Side-chain changes in a nanobody designed against a Plasmodium vivax Vir protein

The target is a Vir protein from Plasmodium vivax, with the sequence: MQFINTDLSDLPAWVANEKLKENATTYKYSSYYNEVYDIEKKYKLNSDLFKNLSKNIWWVHQEDAATDEFVKKRCYDLNYWLCDEVYNKLKAYGLEGDLENVIRRIHSVWTKIVEKEIPYKDYKCYPDDKLIFNMSYLKDIKDLFDFFEDFASTKRDIIANTEEACLKYQTHVKKRVLFVKDILMIMKNIAQQVFCSN

The starting nanobody, numbered sequentially and not by an antibody scheme, is: EVQLQASGGGLVQAGGSLRLSCAASRSIRLYYYSGWYRQAPGKQRELVASISSLGTTKYPDSVKGRFAISRDNAENTVYLQMNSLKPEDTAVYYCNTRTWSGADFWGQGTQVTVSS

All structures and changes in binding described here are computed by a model, not measured in the laboratory.

1. Y32D+L54I, in CDR1 and CDR2, ranks far worse than the starting design, which remains the parent sequence. In the parent, binder Tyr32 lies against target Leu11, Pro12 and Val15 and hydrogen-bonds to Arg156, while binder Leu54 rests on target Val15, Glu18, Lys19 and Glu22. The model cannot place the variant reliably. A charged aspartate probably suits the nonpolar patch under Tyr32 poorly, although the two changes are not separated here.

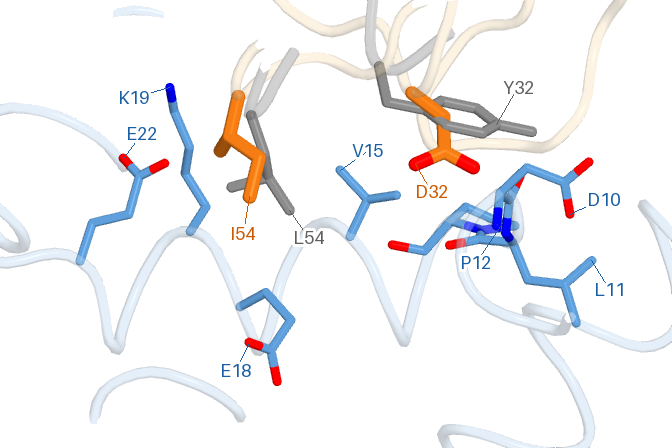
Y32D+L54I laid onto the parent's pose near target Leu11, Pro12, Val15 and Lys19, with old side chains gray, new ones orange and target residues blue. These views use one predicted model apiece and draw its polar contacts as dashes; some don't hold up in repeat predictions, and the text doesn't count them.

2. I28L+G102L, in CDR1 and CDR3, is predicted to strengthen binding and becomes the parent sequence. Binder residue 28 has no consistent target contact in either form. Binder Gly102 offers only a backbone hydrogen bond to target Arg156; leucine keeps it and adds packing against target Pro12 and Phe70. The pose shifts, bringing binder Arg29 onto target Trp58 and moving binder Arg98 away from the like charge of Arg156. Covering nonpolar surface with Leu102 is a plausible source of the gain, but I28L may also contribute.

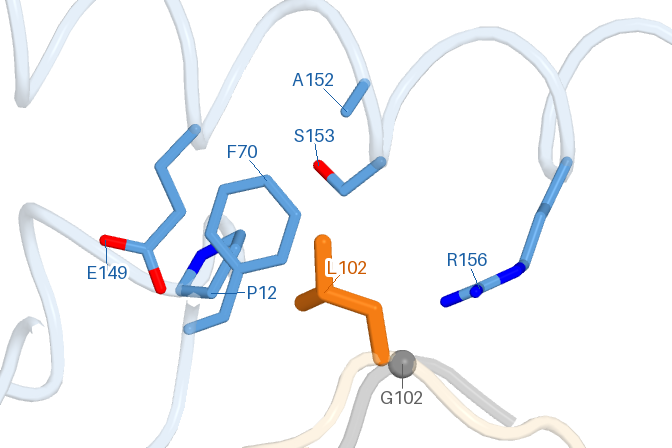
G102L with target Pro12, Phe70, Glu149, Ala152, Ser153 and Arg156.

3. With L30S in CDR1, the design ranks better, and the change is carried forward. Binder Leu30 only grazes target Gln62 and Glu63, whereas serine sits against Glu63 and hydrogen-bonds to Asp64. A small hydroxyl-bearing side chain appears to suit this acidic loop better than a hydrocarbon does. Elsewhere, binder Trp100 gains a hydrogen bond to the backbone of target Pro12.

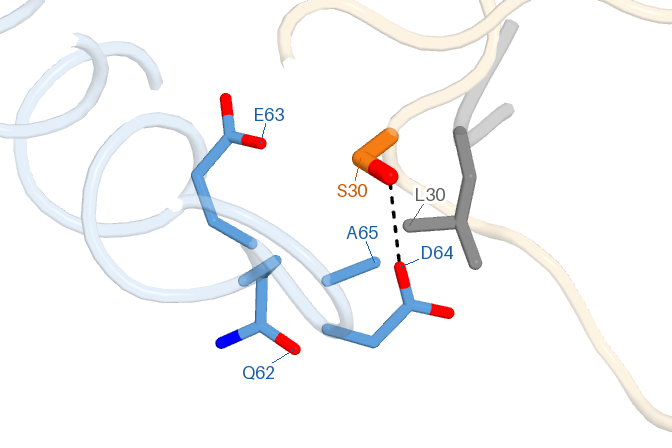
L30S beside target Gln62, Glu63, Asp64 and Ala65.

4. Y32S+Y33R, at adjacent CDR1 positions, makes the design far less likely to bind, by the model, and is discarded. In the parent, binder Tyr32 covers target Asp10, Leu11, Pro12 and Val15 and hydrogen-bonds to Ser153, and binder Tyr33 leans on Asp10. No dependable pose emerges for the variant. Serine is presumably too small to replace the ring at position 32, though the arginine may carry its own cost.

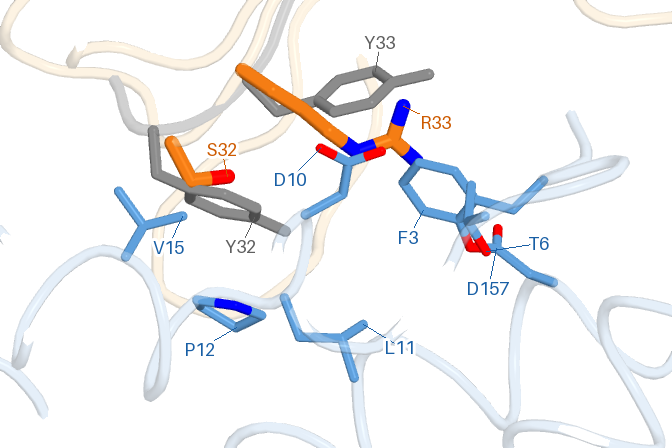
Y32S+Y33R superimposed on the parent's pose, with target Asp10, Leu11, Pro12, Val15 and Asp157.

5. R29D+S52N, in CDR1 and CDR2, ranks better and gives the next parent sequence. Binder Arg29 contacts target Gln62 and makes a backbone hydrogen bond to Asp64, while aspartate merely brushes target Trp58 and Glu63. Binder residue 52 moves the other way: serine hardly reaches target Val15, but asparagine packs against it and hydrogen-bonds to the backbone of target Ser9. Binder Leu54, Ser101 and Leu102 also pick up target Trp14, Asp68 and Glu149, respectively. The longer reach of the amide may explain the gain, but neither change is tested alone.

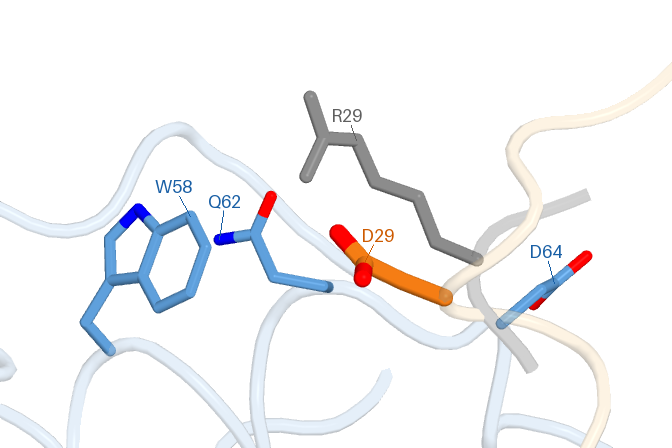
R29D with target Trp58, Gln62 and Asp64.

6. W100F in CDR3 is predicted to weaken binding, so tryptophan stays. Both rings contact target Pro12, Val15, Ala16, Trp59 and Arg74, and the identity of these neighbours therefore does not explain the result. However, binder Asn52 and Leu54 lose target Val15, and binder Leu102 loses target Glu149. The smaller ring may fill this largely nonpolar site less completely and alter how the surrounding loops settle.

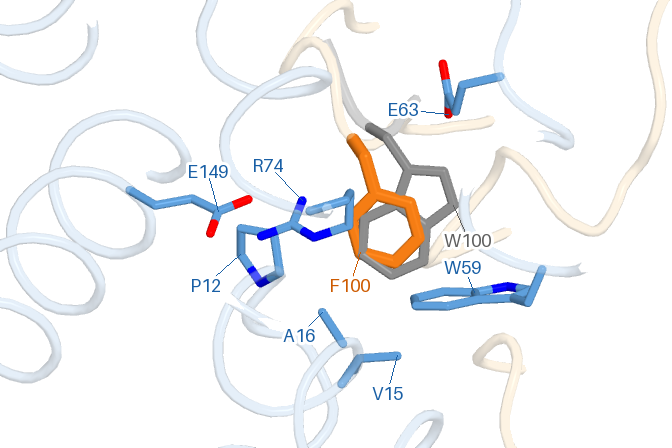
W100F among target Pro12, Val15, Ala16, Trp59 and Arg74.

7. The single CDR1 change Y32G ranks far worse and is dropped. Glycine removes the ring that lies on target Leu11, Pro12 and Val15, and the model no longer finds a convincing arrangement of the complex. Because nothing else changes, this design isolates the importance of binder Tyr32. Lost nonpolar packing is the likely cause, perhaps compounded by the flexibility that glycine gives a loop.

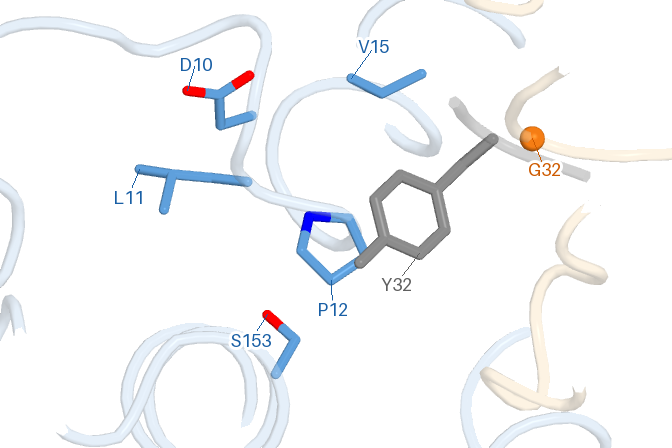
Y32G with target Asp10, Leu11, Pro12, Val15 and Ser153.

8. For S53V+W100F, in CDR2 and CDR3, the model predicts much weaker binding, and the parent is kept. Binder Ser53 lies at the margin of target Val15 and Lys19, and valine presses on Lys19. Phe100 keeps the nonpolar partners of the tryptophan but not target Arg74, and binder Tyr32 and Tyr33 lose target Leu11 and Asp10, respectively. The drop exceeds that of W100F alone, suggesting that valine adds a penalty in this setting.

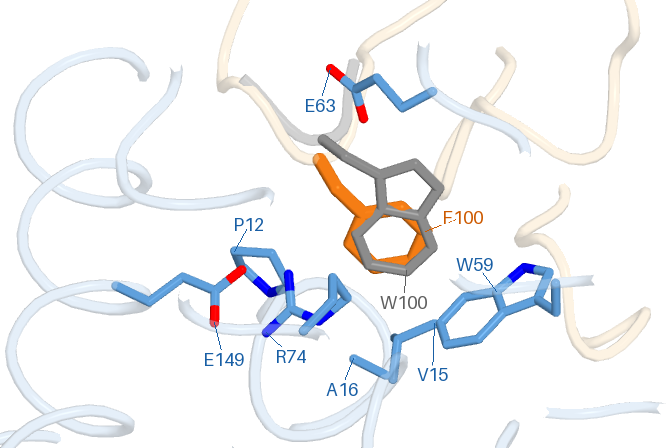
W100F, from the S53V+W100F design, near target Pro12, Val15, Trp59 and Arg74.

9. S53V+S101R, also in CDR2 and CDR3, ranks far below the parent sequence and is not retained. Binder Val53 again meets target Lys19. Binder Ser101 contacts target Asp68, and arginine keeps that contact while adding target Ala65 and a salt bridge to Glu63. These apparently favorable contacts do not account for the result. Valine is shared with design 8 and is therefore suspect, but the arginine cannot be cleared.

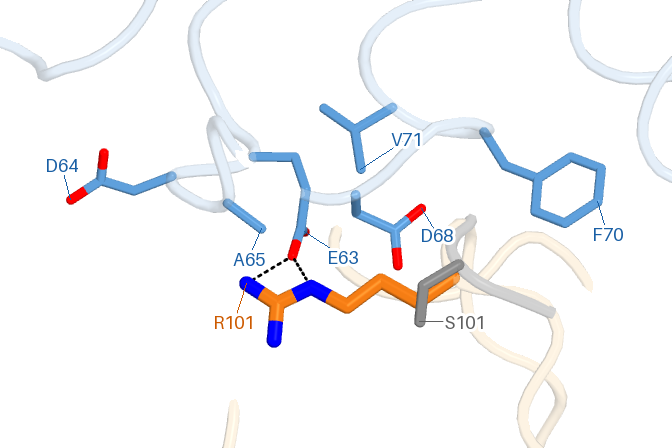
S101R with target Glu63, Asp64, Ala65 and Asp68.

10. With Y33R alone in CDR1, the nanobody is less likely to bind, by the model, and tyrosine is kept. Binder Tyr33 rests against target Asp10, whereas arginine forms salt bridges to Asp10 and Asp157. Meanwhile CDR2 gives ground: binder Asn52 loses its hydrogen bond to target Ser9, and binder Leu54 and Lys58 lose packing against target Glu22 and Asp7. Surface salt bridges compete with water and often yield little net benefit, so they may fail to repay these losses.

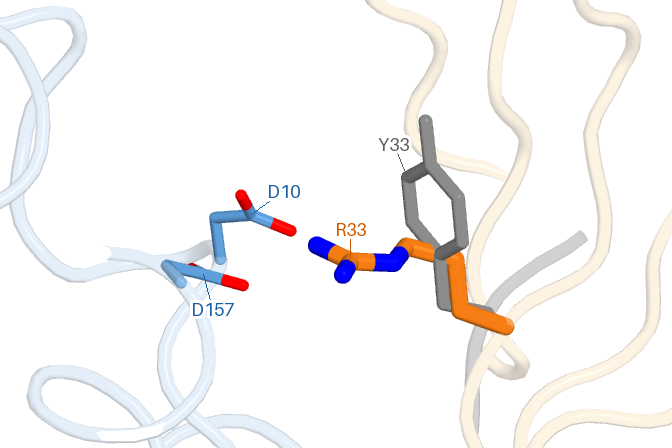
Y33R with target Asp10 and Asp157.

11. R98I+W100F, both in CDR3, is predicted to weaken binding greatly and is set aside. Binder Arg98 scarcely reaches target Asp10, and isoleucine lies against target Arg156 instead. Phe100 gains a backbone hydrogen bond to target Arg74 but lacks the tryptophan's contact with Pro12. Binder Tyr33, Leu54 and Leu102 also lose some packing. Since W100F alone costs less, removing Arg98 seems to add to the damage despite its slight direct contact.

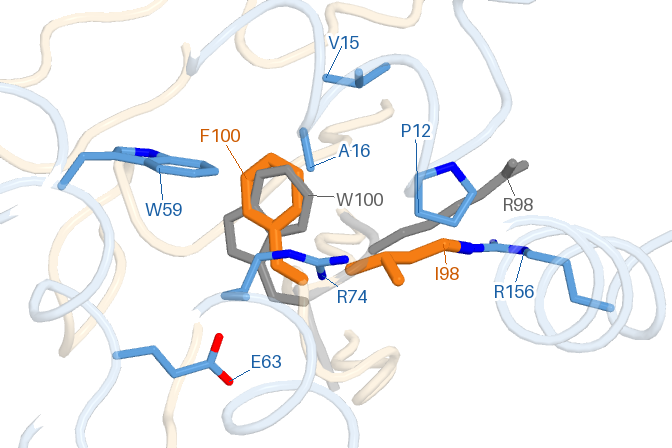
R98I+W100F with target Pro12, Val15, Trp59, Arg74 and Arg156.

12. The design carrying Y33T+L102K, in CDR1 and CDR3, ranks far worse and is rejected. Threonine at binder position 33 gives up target Asp10 and finds no stable partner. Binder Leu102 nestles among target Pro12, Phe70, Glu149, Ala152 and Ser153, with its backbone bonded to Arg156, but lysine only skims Pro12 and Ser153. A charged side chain is probably a poor match for this partly nonpolar site even with Glu149 nearby, although either change could dominate.

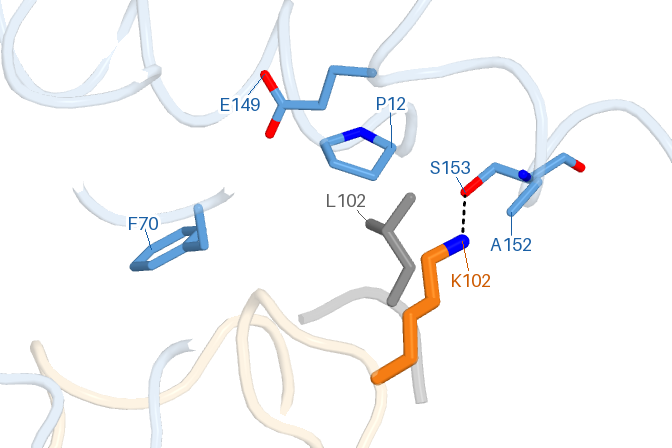
L102K among target Pro12, Phe70, Glu149, Ala152 and Ser153.

13. Y32S+W100F, in CDR1 and CDR3, leaves the nanobody much less likely to bind, by the model, and the parent stands. Binder Tyr32 and Trp100 both bear on target Pro12 and Val15, and with both made smaller the variant's position is too uncertain to assign contacts. The result agrees with designs 6 and 7, and suggests that this surface needs large rings to cover it.

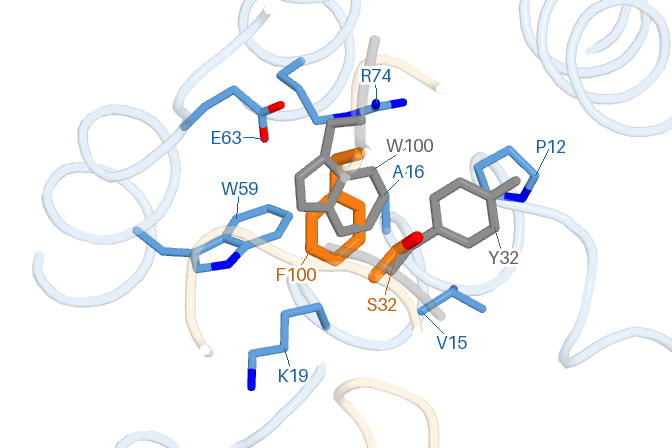
Y32S+W100F with target Pro12, Val15, Ala16 and Trp59.

14. Y33F+N52R, in CDR1 and CDR2, ranks far worse, and neither change is kept. In the parent, binder Tyr33 contacts target Asp10, while binder Asn52 bonds to the backbone of target Ser9 and touches Val15. The variant has no trustworthy pose. Phenylalanine removes only a hydroxyl, whereas arginine replaces a compact amide with a long cation, so the latter seems more disruptive on chemical grounds alone.

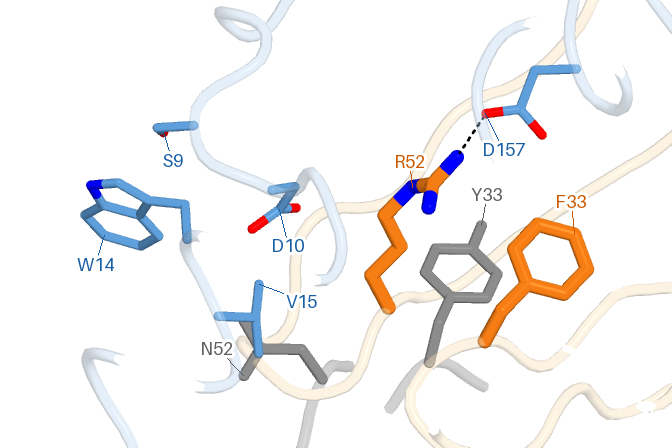
Y33F+N52R near target Ser9, Asp10, Trp14 and Val15.

15. Much weaker binding is predicted for Y32L+L102F, in CDR1 and CDR3, and the parent is unchanged. Binder Leu32 keeps target Pro12 and Val15 but misses Leu11. Binder Phe102 retains target Pro12, Ser153 and the backbone bond to Arg156, yet loses Phe70, Glu149 and Ala152, and the nanobody shifts on the target. Both new residues are hydrophobic, which implies that shape matters as well as nonpolar character at one or both positions.

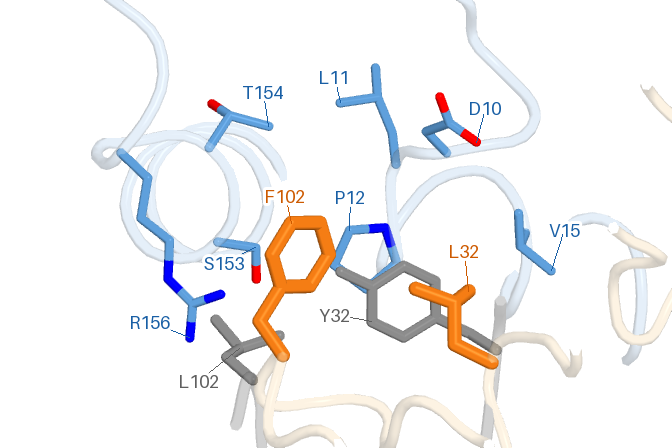
Y32L+L102F with target Leu11, Pro12, Val15, Ser153 and Arg156.

16. L54K+S101P, in CDR2 and CDR3, ranks far below the parent sequence and is discarded. Binder Leu54 lies along a target helix at Trp14, Val15, Glu18, Lys19 and Glu22, and binder Ser101 meets target Asp68. The model cannot settle on a placement for the variant. Lysine could in principle pair with the glutamates but may sacrifice nonpolar packing, and proline may distort the backbone between binder Trp100 and Leu102.

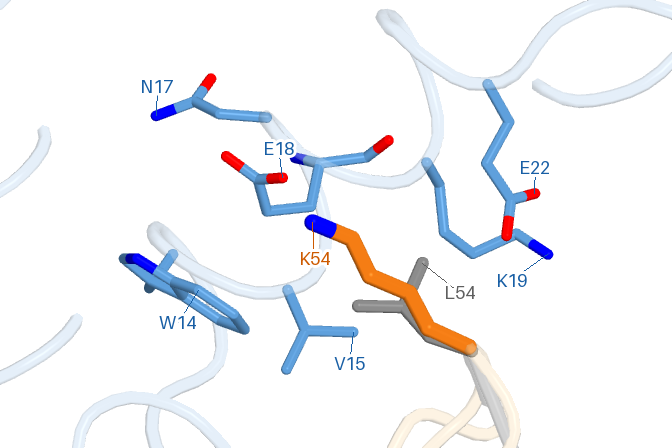
L54K laid onto the parent's pose beside target Trp14, Val15, Glu18, Lys19 and Glu22.

17. S53Y in CDR2 is predicted to weaken binding and is not adopted. Where serine only just reaches target Val15 and Lys19, tyrosine packs against target Lys19 and Trp59 and hydrogen-bonds to the latter. The added contacts leave the decline unexplained. Together with the valine designs, the result hints that binder position 53 accommodates a small side chain best.

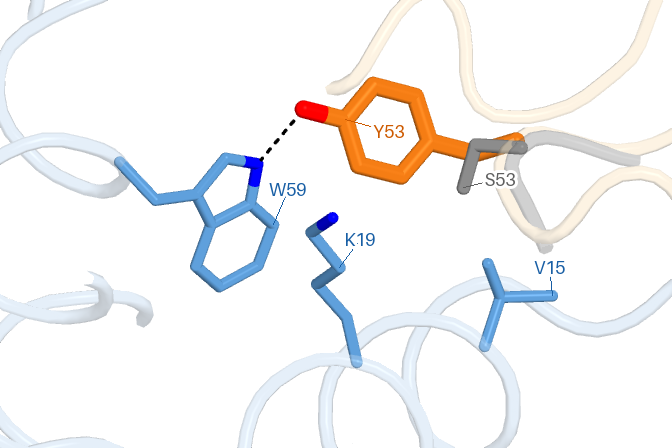
S53Y with target Val15, Lys19 and Trp59.

The best design overall is design 5, which carries I28L+R29D+L30S+S52N+G102L. It ranks far better than the starting nanobody, and its interface is predicted with moderate confidence.

Its sequence is: EVQLQASGGGLVQAGGSLRLSCAASRSLDSYYYSGWYRQAPGKQRELVASINSLGTTKYPDSVKGRFAISRDNAENTVYLQMNSLKPEDTAVYYCNTRTWSLADFWGQGTQVTVSS

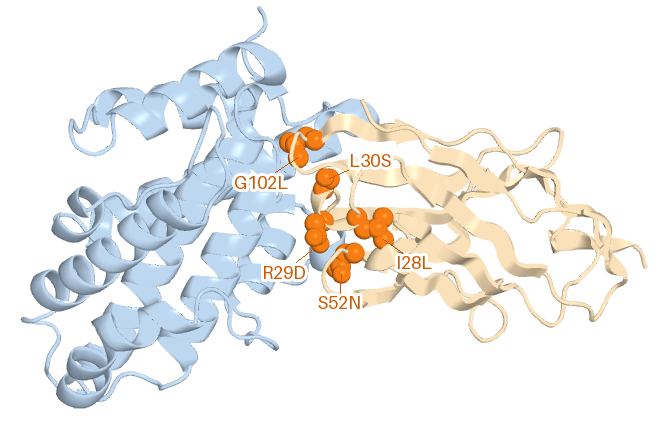
The whole final complex, with the target pale blue, the binder pale orange and side chains that differ from the start as orange spheres.

The predictions favor a binder that surrounds target Pro12 and Val15 with well-fitted aromatic and aliphatic side chains. Binder Tyr32 and Trp100 have the most direct support, since every design that replaces either ranks lower, including those with a single change. Leucine at binder position 54 follows the target helix from Trp14 to Glu22, and leucine at 102 fits between target Pro12, Phe70 and Ala152, although both are tested only alongside other changes.

Around this core, the model prefers compact polar residues on the binder: Ser30 by the acidic target loop, Asn52 at the backbone of target Ser9, and serine at positions 53 and 101, with the evidence for 52 and 101 coming from paired changes. Binder Tyr33 rests on target Asp10, and binder Lys58, which is never varied, forms salt bridges to target Asp7 and Asp10. The predictions argue against shrinking the rings at 32 and 100 or enlarging residue 53, and more tentatively against lysine at 54 or 102. They also give no support to adding arginine at 33 or 101, where the designs rank lower despite their new salt bridges.